Target, a DUF948 domain-containing protein from the Cyanobacteriota/Melainabacteria group: MPPLTPAAIEMLWWLCFTTLSILIGSGYVVRRLTLHFHAEHIRQLTDLQLYKNRLQTVTSEMLSQANEMDQKSKYIQGNVSSDWSNNLGIACNELVQLGETLPLIDQLLERKKIKAAREGIARSCRMASKISRELHDIRLAEPKLLGDKNSGTKNQQS

Starting minibinder, 84 residues: MSASKYAKLLDSFLKYAEKNGLSKSEVKKLLKKQIKKKSKLAKKYKKYLKKNSGGKPSPEVKAELKAIIINIFMLELMLELFDD

Structure prediction before any mutation:
Amino acid sequence: MPPLTPAAIEMLWWLCFTTLSILIGSGYVVRRLTLHFHAEHIRQLTDLQLYKNRLQTVTSEMLSQANEMDQKSKYIQGNVSSDWSNNLGIACNELVQLGETLPLIDQLLERKKIKAAREGIARSCRMASKISRELHDIRLAEPKLLGDKNSGTKNQQS
Amino acid sequence: MSASKYAKLLDSFLKYAEKNGLSKSEVKKLLKKQIKKKSKLAKKYKKYLKKNSGGKPSPEVKAELKAIIINIFMLELMLELFDD
Repeated sequence: MPPLTPAAIEMLWWLCFTTLSILIGSGYVVRRLTLHFHAEHIRQLTDLQLYKNRLQTVTSEMLSQANEMDQKSKYIQGNVSSDWSNNLGIACNELVQLGETLPLIDQLLERKKIKAAREGIARSCRMASKISRELHDIRLAEPKLLGDKNSGTKNQQS
Repeated sequence: MSASKYAKLLDSFLKYAEKNGLSKSEVKKLLKKQIKKKSKLAKKYKKYLKKNSGGKPSPEVKAELKAIIINIFMLELMLELFDD
């Protein structure tokens, strides 16, 4: 028994202690990193869901505005420009189509396909922004409504 | 072609695939074929609009192009749902 001198015993004890501390510390670091990556994954999903919900709200608001302009144009007695009416109809159809993409993005988020959902949301946002500019131009060119109540019988004129 | 028509067609296609047990590979192949077909059509409309940019725009072609672009986007989202 090679004399385990007091110094050798102390050295072995410190090696065991340091080894055990490294194992415990490594396990703690691995667990904390695992929790961090899981929390980051959930955060990304939550952020994307928030962005999708905002996009759904904006799309619905733009569609409501477009439908309002369309309903008001039915009371105009003169000829509404065919270009204006066509542009409004196109914008309405685009908004309906864009709204139908949002349930598909919801399914991507439910299946935790973060990259595909992020790209889908980004593309939908670009489309929504383009349609918003189209609606802005349409609103600036909106024909004025004819006068109102005395025109209740003017449905047949010009 | 209206957006509602394309969305209903896609929904019916997915229900048919689920009901008939089509493999992911078969569904993906059908979706890619439709994306390619619509992309070729969109390319034709874009070329027509560019050649006629000096004249009056054709509102029917412009409307169809915008509808096709969003329908391609819908098909690409569907493809992502089957692409694991």

All structures, and all gains, losses and ties in binding, were computed rather than measured.

## Mutant 1

Following Ala3 to Glu and Leu81 to Ile, the target was predicted to be bound about as well as by the starting baseline. Ile81, in the binder's third helix, kept leucine's contacts with target Leu104, Gln107, Leu108 and Arg111 and added a backbone hydrogen bond to Lys113. Binder Glu3 and Asn71 lost contact with target Gln97. Neither replacement was kept.

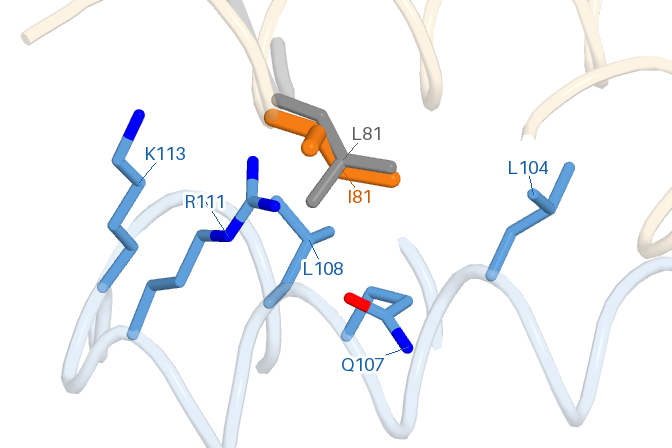
Leu81 to Ile near target Leu104, Gln107, Leu108, Arg111 and Lys113, with the old side chain gray, the new orange and the target blue. Throughout, dashed lines are the polar contacts of just the one model drawn; the text goes by what most predictions agree on, which may be fewer bonds.

## Mutant 2

After Ser4 to Lys and Glu80 to His, computed binding was essentially unaltered, and the baseline stood. His80 still lay against target Ala116 but lost the backbone hydrogen bond to Lys113, while Lys4 found no lasting partner. Binder Asn71 again lost its bond to target Gln97.

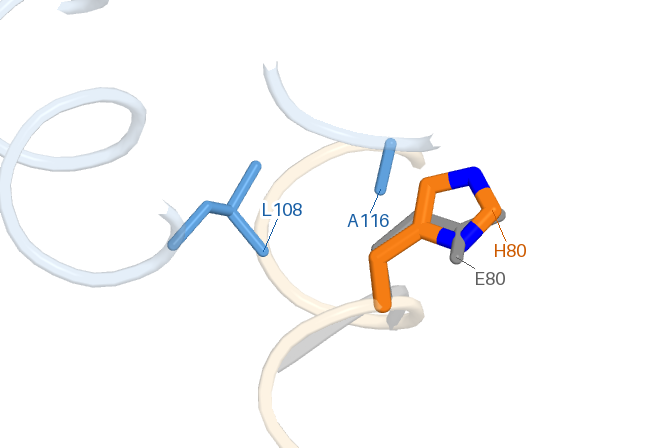
Glu80 to His beside target Leu108 and Ala116.

## Mutant 3

Against the baseline, Ala63 to Tyr with Phe73 to Asp likely lost heavily on binding. No reliable complex was modelled. Both sites lay in the third helix, where Ala63 had touched target Ile90 and Phe73 had rested among Thr101, Gly120, Arg123, Ser124 and Met127. Crowding at the first site or burial of a charge at the second could have been responsible.

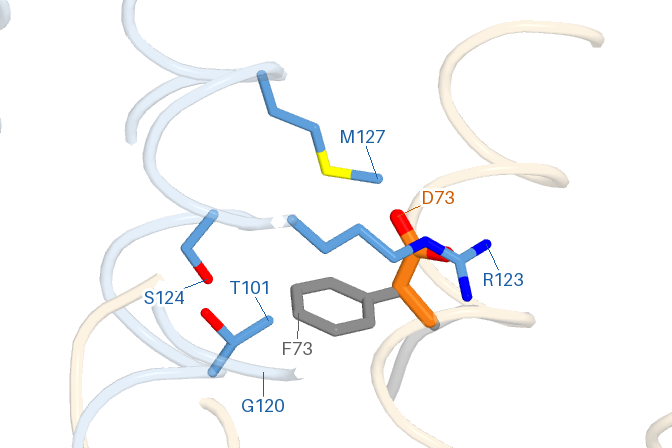
Phe73 to Asp, overlaid on the earlier pose, with target Thr101, Gly120, Arg123, Ser124 and Met127.

## Mutant 4

With Ala63 to Val and Ile69 to Met, the target was expected to be bound worse than by the baseline. Val63 still met target Ile90, and Met69 lost isoleucine's faint contact with Met127. Binder Ile70 reached Met127 instead, and Asn71 released target Gln97. These shifts did not clearly explain the loss, though valine's branching may have suited this helical site poorly.

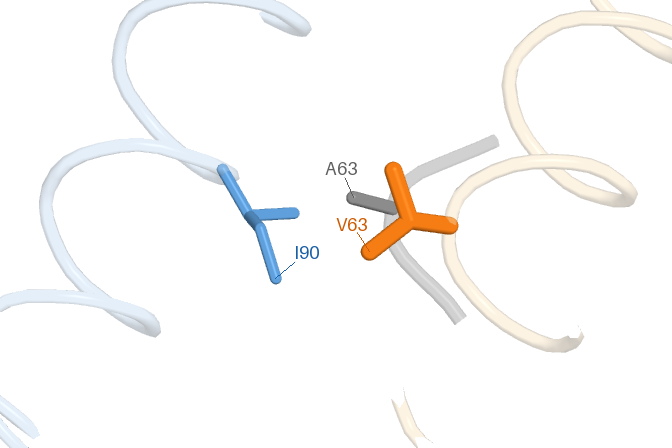
Ala63 to Val beside target Ile90.

## Mutant 5

Following Ala63 to Glu and Asp84 to Arg, predicted binding was sharply reduced, and the binder could not be placed with confidence. Its terminal Asp84 had formed a salt bridge with target Lys113, which arginine would tend to repel. Glu63 would also have brought a larger, charged group against the target's nonpolar Ile90.

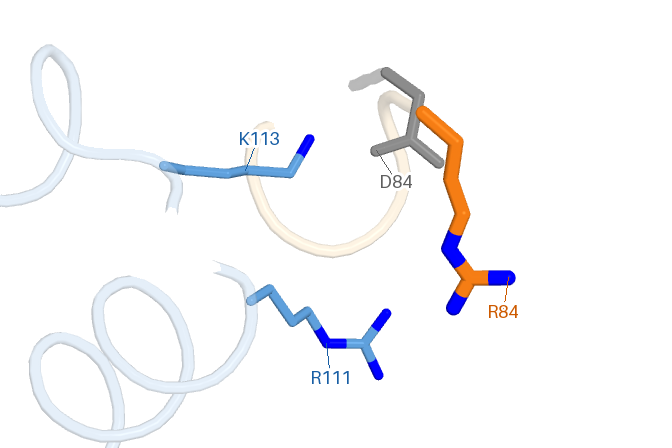
Asp84 to Arg near target Arg111 and Lys113.

## Mutant 6

Phe73 to Pro with Asp83 to Gln likely fell far behind the baseline on binding, and gave no dependable structure. Proline removed the ring that had covered target Gly120 and its neighbors and, lacking a backbone NH, may have disrupted the helix. Asp83 had bonded to target Lys113 through the backbone, so the effect of glutamine was unclear.

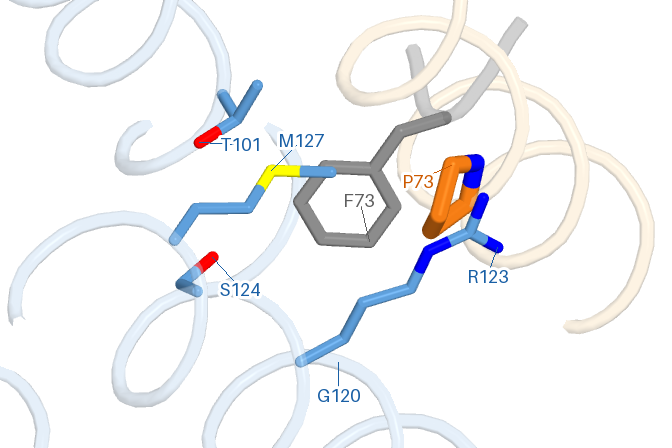
Phe73 to Pro, overlaid on the earlier pose, with target Thr101, Gly120, Arg123, Ser124 and Met127.

## Mutant 7

After Phe73 to Glu and Leu77 to Val, the target was predicted to be bound far worse than by the baseline. The binder's position was uncertain. Leu77 had nestled against target Thr101, Leu104 and Ile105, which the shorter valine might have struggled to reach. Glutamate was probably a poor substitute for a flat ring, even with target Arg123 nearby.

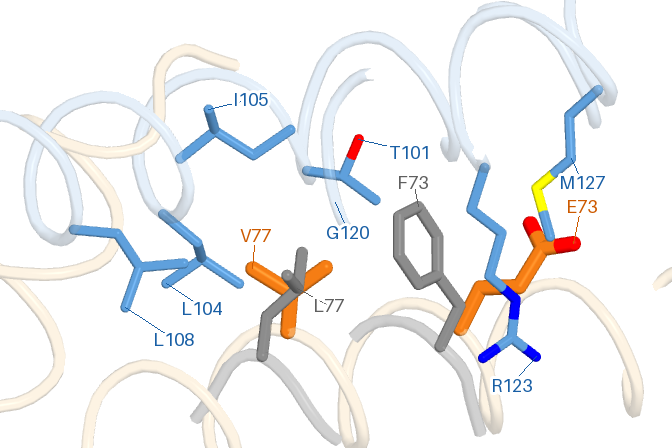
Phe73 to Glu and Leu77 to Val, overlaid on the earlier pose, with target Thr101, Leu104, Ile105, Leu108, Gly120, Arg123 and Met127.

## Mutant 8

With Phe73 to Thr and Leu81 to Trp, computed binding was greatly reduced, and no convincing complex emerged. Threonine was neutral, so charge alone could not explain the losses involving position 73, whose common feature was removal of the ring. Tryptophan may also have been too bulky for leucine's place against target Leu104 and Leu108.

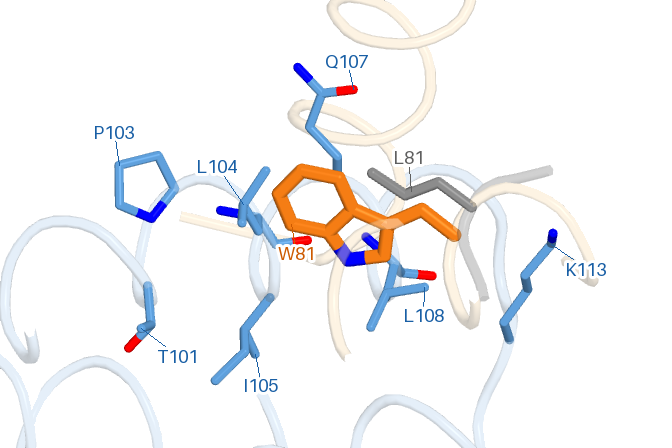
Leu81 to Trp, overlaid on the earlier pose, with target residues including Leu104, Gln107, Leu108 and Lys113.

## Mutant 9

Against the baseline, Tyr6 to Asp with Ala63 to Gly likely won on binding, and both were carried forward. Loop position 6 had no stable target contact before or after, and Gly63 only grazed target Ile90, so the contacts did not explain the gain. Every larger residue tried at 63 had accompanied a loss, hinting that space there was limited.

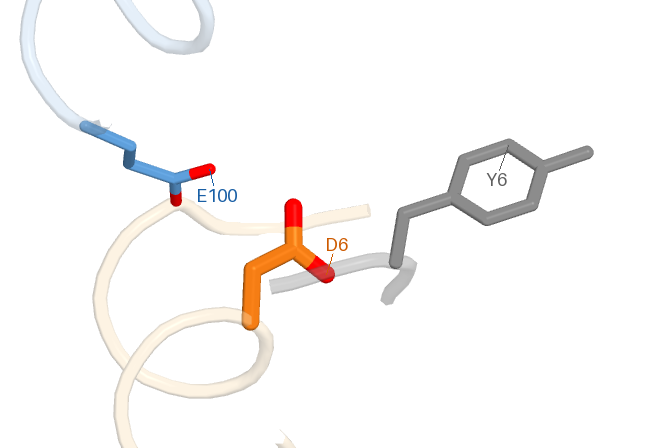
Tyr6 to Asp near target Glu100, with the old binder overlaid on the new pose.

## Mutant 10

Following Phe73 to His and Leu81 to Ile, the target was predicted to be bound better than by the baseline, and both were kept. His73 retained contact with target Thr101, Gly120 and Met127 while hydrogen bonding to Arg123 and Ser124. Its polar ring apparently suited this partly polar site. Ile81 reached target Leu104, which Leu81 had lost in the current baseline, so it may also have contributed.

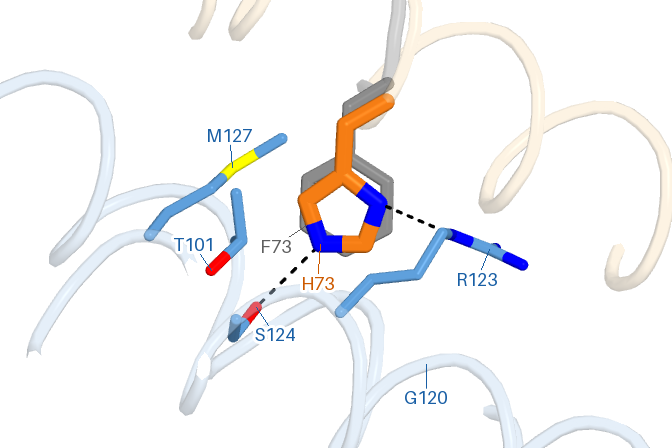
Phe73 to His among target Thr101, Gly120, Arg123, Ser124 and Met127.

## Mutant 11

After Ala67 to Gln and Ile81 to Met, modelled binding was reduced, and both were discarded. In the third helix, Gln67 leaned on target Gln97 without alanine's backbone hydrogen bond, although binder Asn71 regained its own bond there. Met81 kept the backbone bond to target Arg111 but no longer packed against it, perhaps because a flexible chain fitted less snugly.

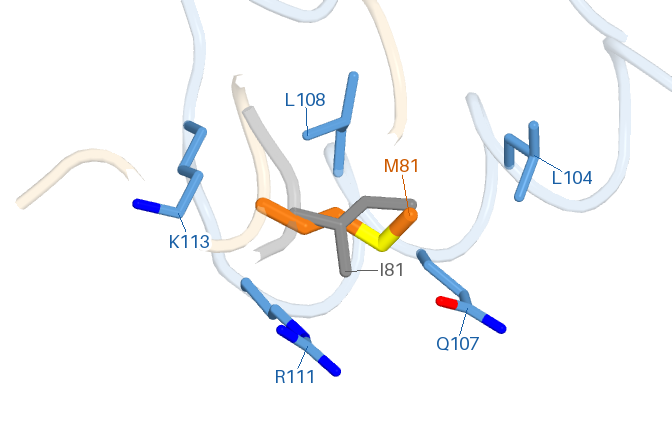
Ile81 to Met near target Leu104, Gln107, Leu108, Arg111 and Lys113.

## Mutant 12

Ala7 to Asn with Ala67 to Ser likely beat the baseline on binding, and this mutant replaced it. Loop residue Ala7 had made no lasting contact, whereas Asn7 hydrogen bonded to the backbone of target Glu100 and touched Leu104. Binder Ser67 and Asn71 both bonded to target Gln97. Short polar side chains seemed to suit these partners, though the replacements were not tested separately.

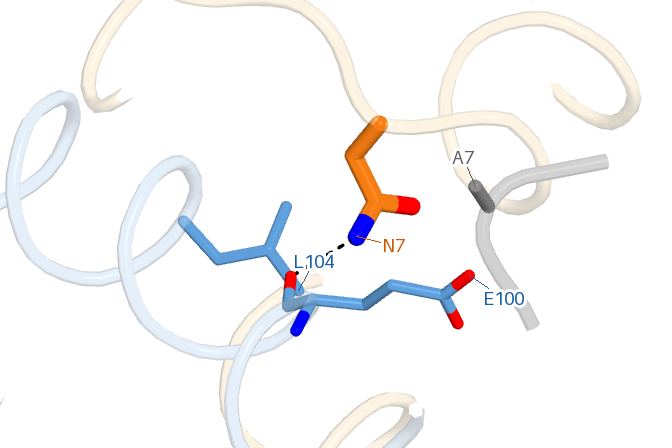
Ala7 to Asn near target Glu100 and Leu104, with the old binder overlaid on the new pose.

## Mutant 13

With Ala3 to Glu and Leu10 to Tyr, the target was expected to be bound about as well as by the baseline, which stayed. Tyr10, in the first helix, preserved leucine's contact with target Leu104 and added packing and a hydrogen bond to Gln107. Glu3 lost a marginal contact with target Asp106. The extra bond brought no evident net benefit.

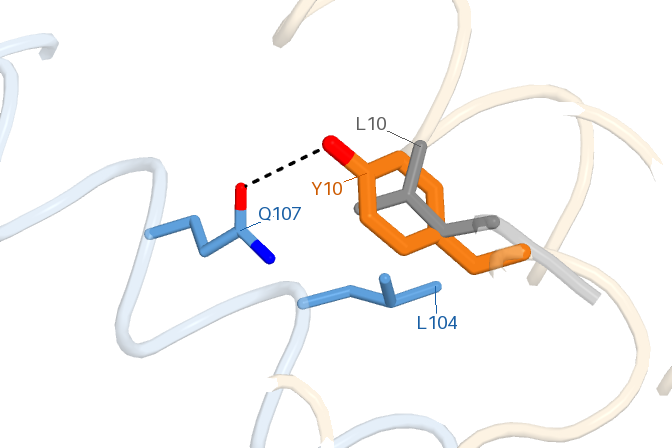
Leu10 to Tyr beside target Leu104 and Gln107.

## Mutant 14

Following Ile70 to Glu and Glu76 to Ser, predicted binding was severely reduced. Ile70 had lain against target Glu94 and Gln97, and Glu70 now put a like charge beside Glu94. Ser76 gave up the salt bridge to target Arg123. Binder Pro59, Lys62 and Asn71 also lost their partners, suggesting that the poorer charge match loosened much of the third helix.

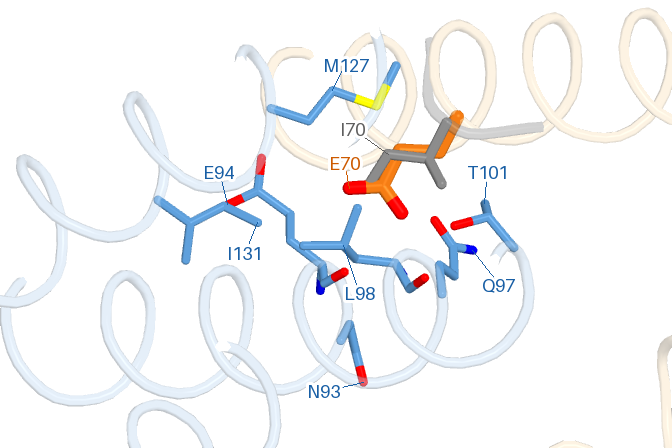
Ile70 to Glu among target residues including Glu94, Gln97 and Met127.

## Mutant 15

Against the baseline, Ala3 to Glu with Pro59 to Leu likely tied on binding, and neither was adopted. Leu59, early in the third helix, extended proline's contact with target Asn86 to Asp83 and Ile90. That gain may have been offset by Glu3 approaching the negative target Asp106 and by binder Lys62 losing its hydrogen bond to target Asn87.

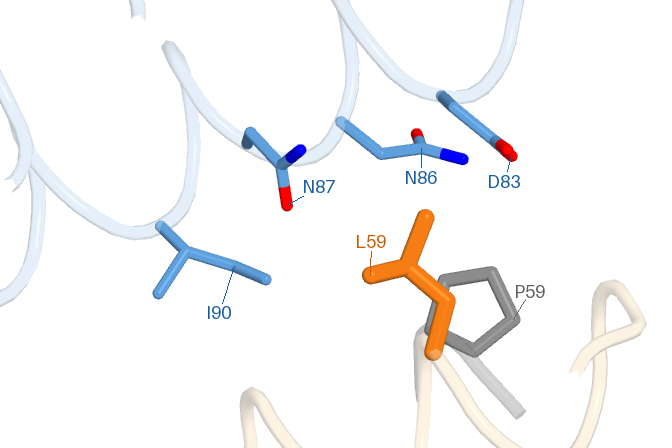
Pro59 to Leu near target Asp83, Asn86, Asn87 and Ile90.

## Mutant 16

After Met1 to Asn and Lys5 to Ser, the target was predicted to be bound about as well as by the baseline, which was retained. Position 1 stayed free of stable contacts, and position 5 traded a glancing touch on target Pro103 for one on Gln107. Both loop sites seemed peripheral.

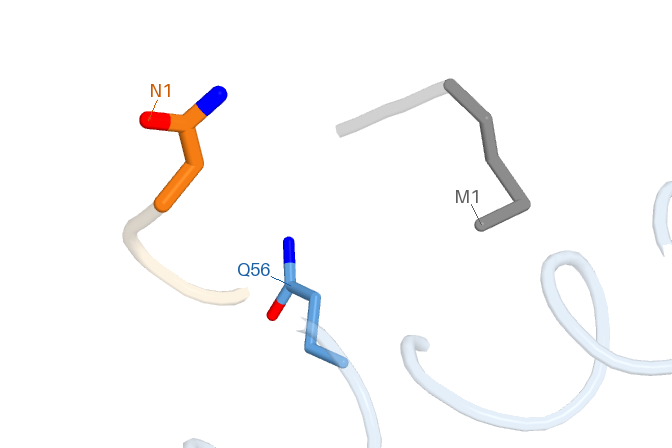
Met1 to Asn with target Gln56, the old binder overlaid on the new pose.

## What the predictions favored

Mutant 12 was the best overall, with a confidently modelled interface and far better predicted binding than the start. It carried Tyr6 to Asp, Ala7 to Asn, Ala63 to Gly, Ala67 to Ser, Phe73 to His and Leu81 to Ile.

Final sequence: MSASKDNKLLDSFLKYAEKNGLSKSEVKKLLKKQIKKKSKLAKKYKKYLKKNSGGKPSPEVKGELKSIIINIHMLELMLEIFDD

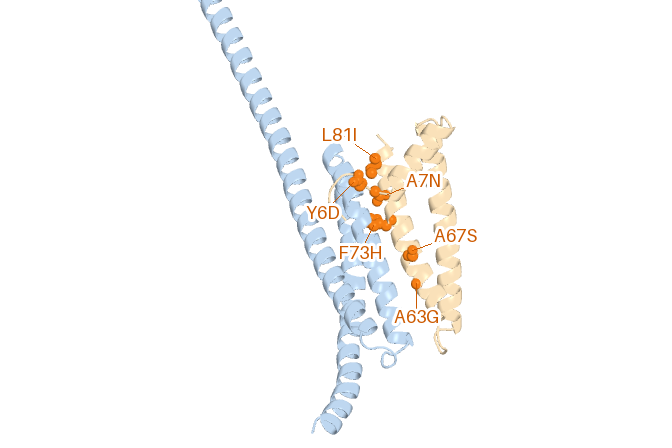
The final complex, with the target pale blue, the binder pale orange and side chains that differ from the start as orange spheres.

The binder's third helix carried most of the interface. Because replacements came in pairs, individual preferences remained inferences. The predictions favored a ring at 73, particularly histidine bonding to target Ser124, and nonpolar side chains at 74, 77, 78 and 81 around target Leu104, with nonpolar Ile70 against Glu94 and Gln97.

Around this core, they favored a tiny residue at 63, short polar groups at 67 and 71 for target Gln97, and asparagine at 7 for the Glu100 backbone. Binder Lys66 and Glu76 supplied opposite charges to target Glu134 and Arg123, while the binder's C-terminal end made backbone bonds with Arg111 and Lys113.

The predictions argued against removing the ring at 73, enlarging 63 or losing the acid at 76, and against placing like charges beside target Glu94 or Lys113.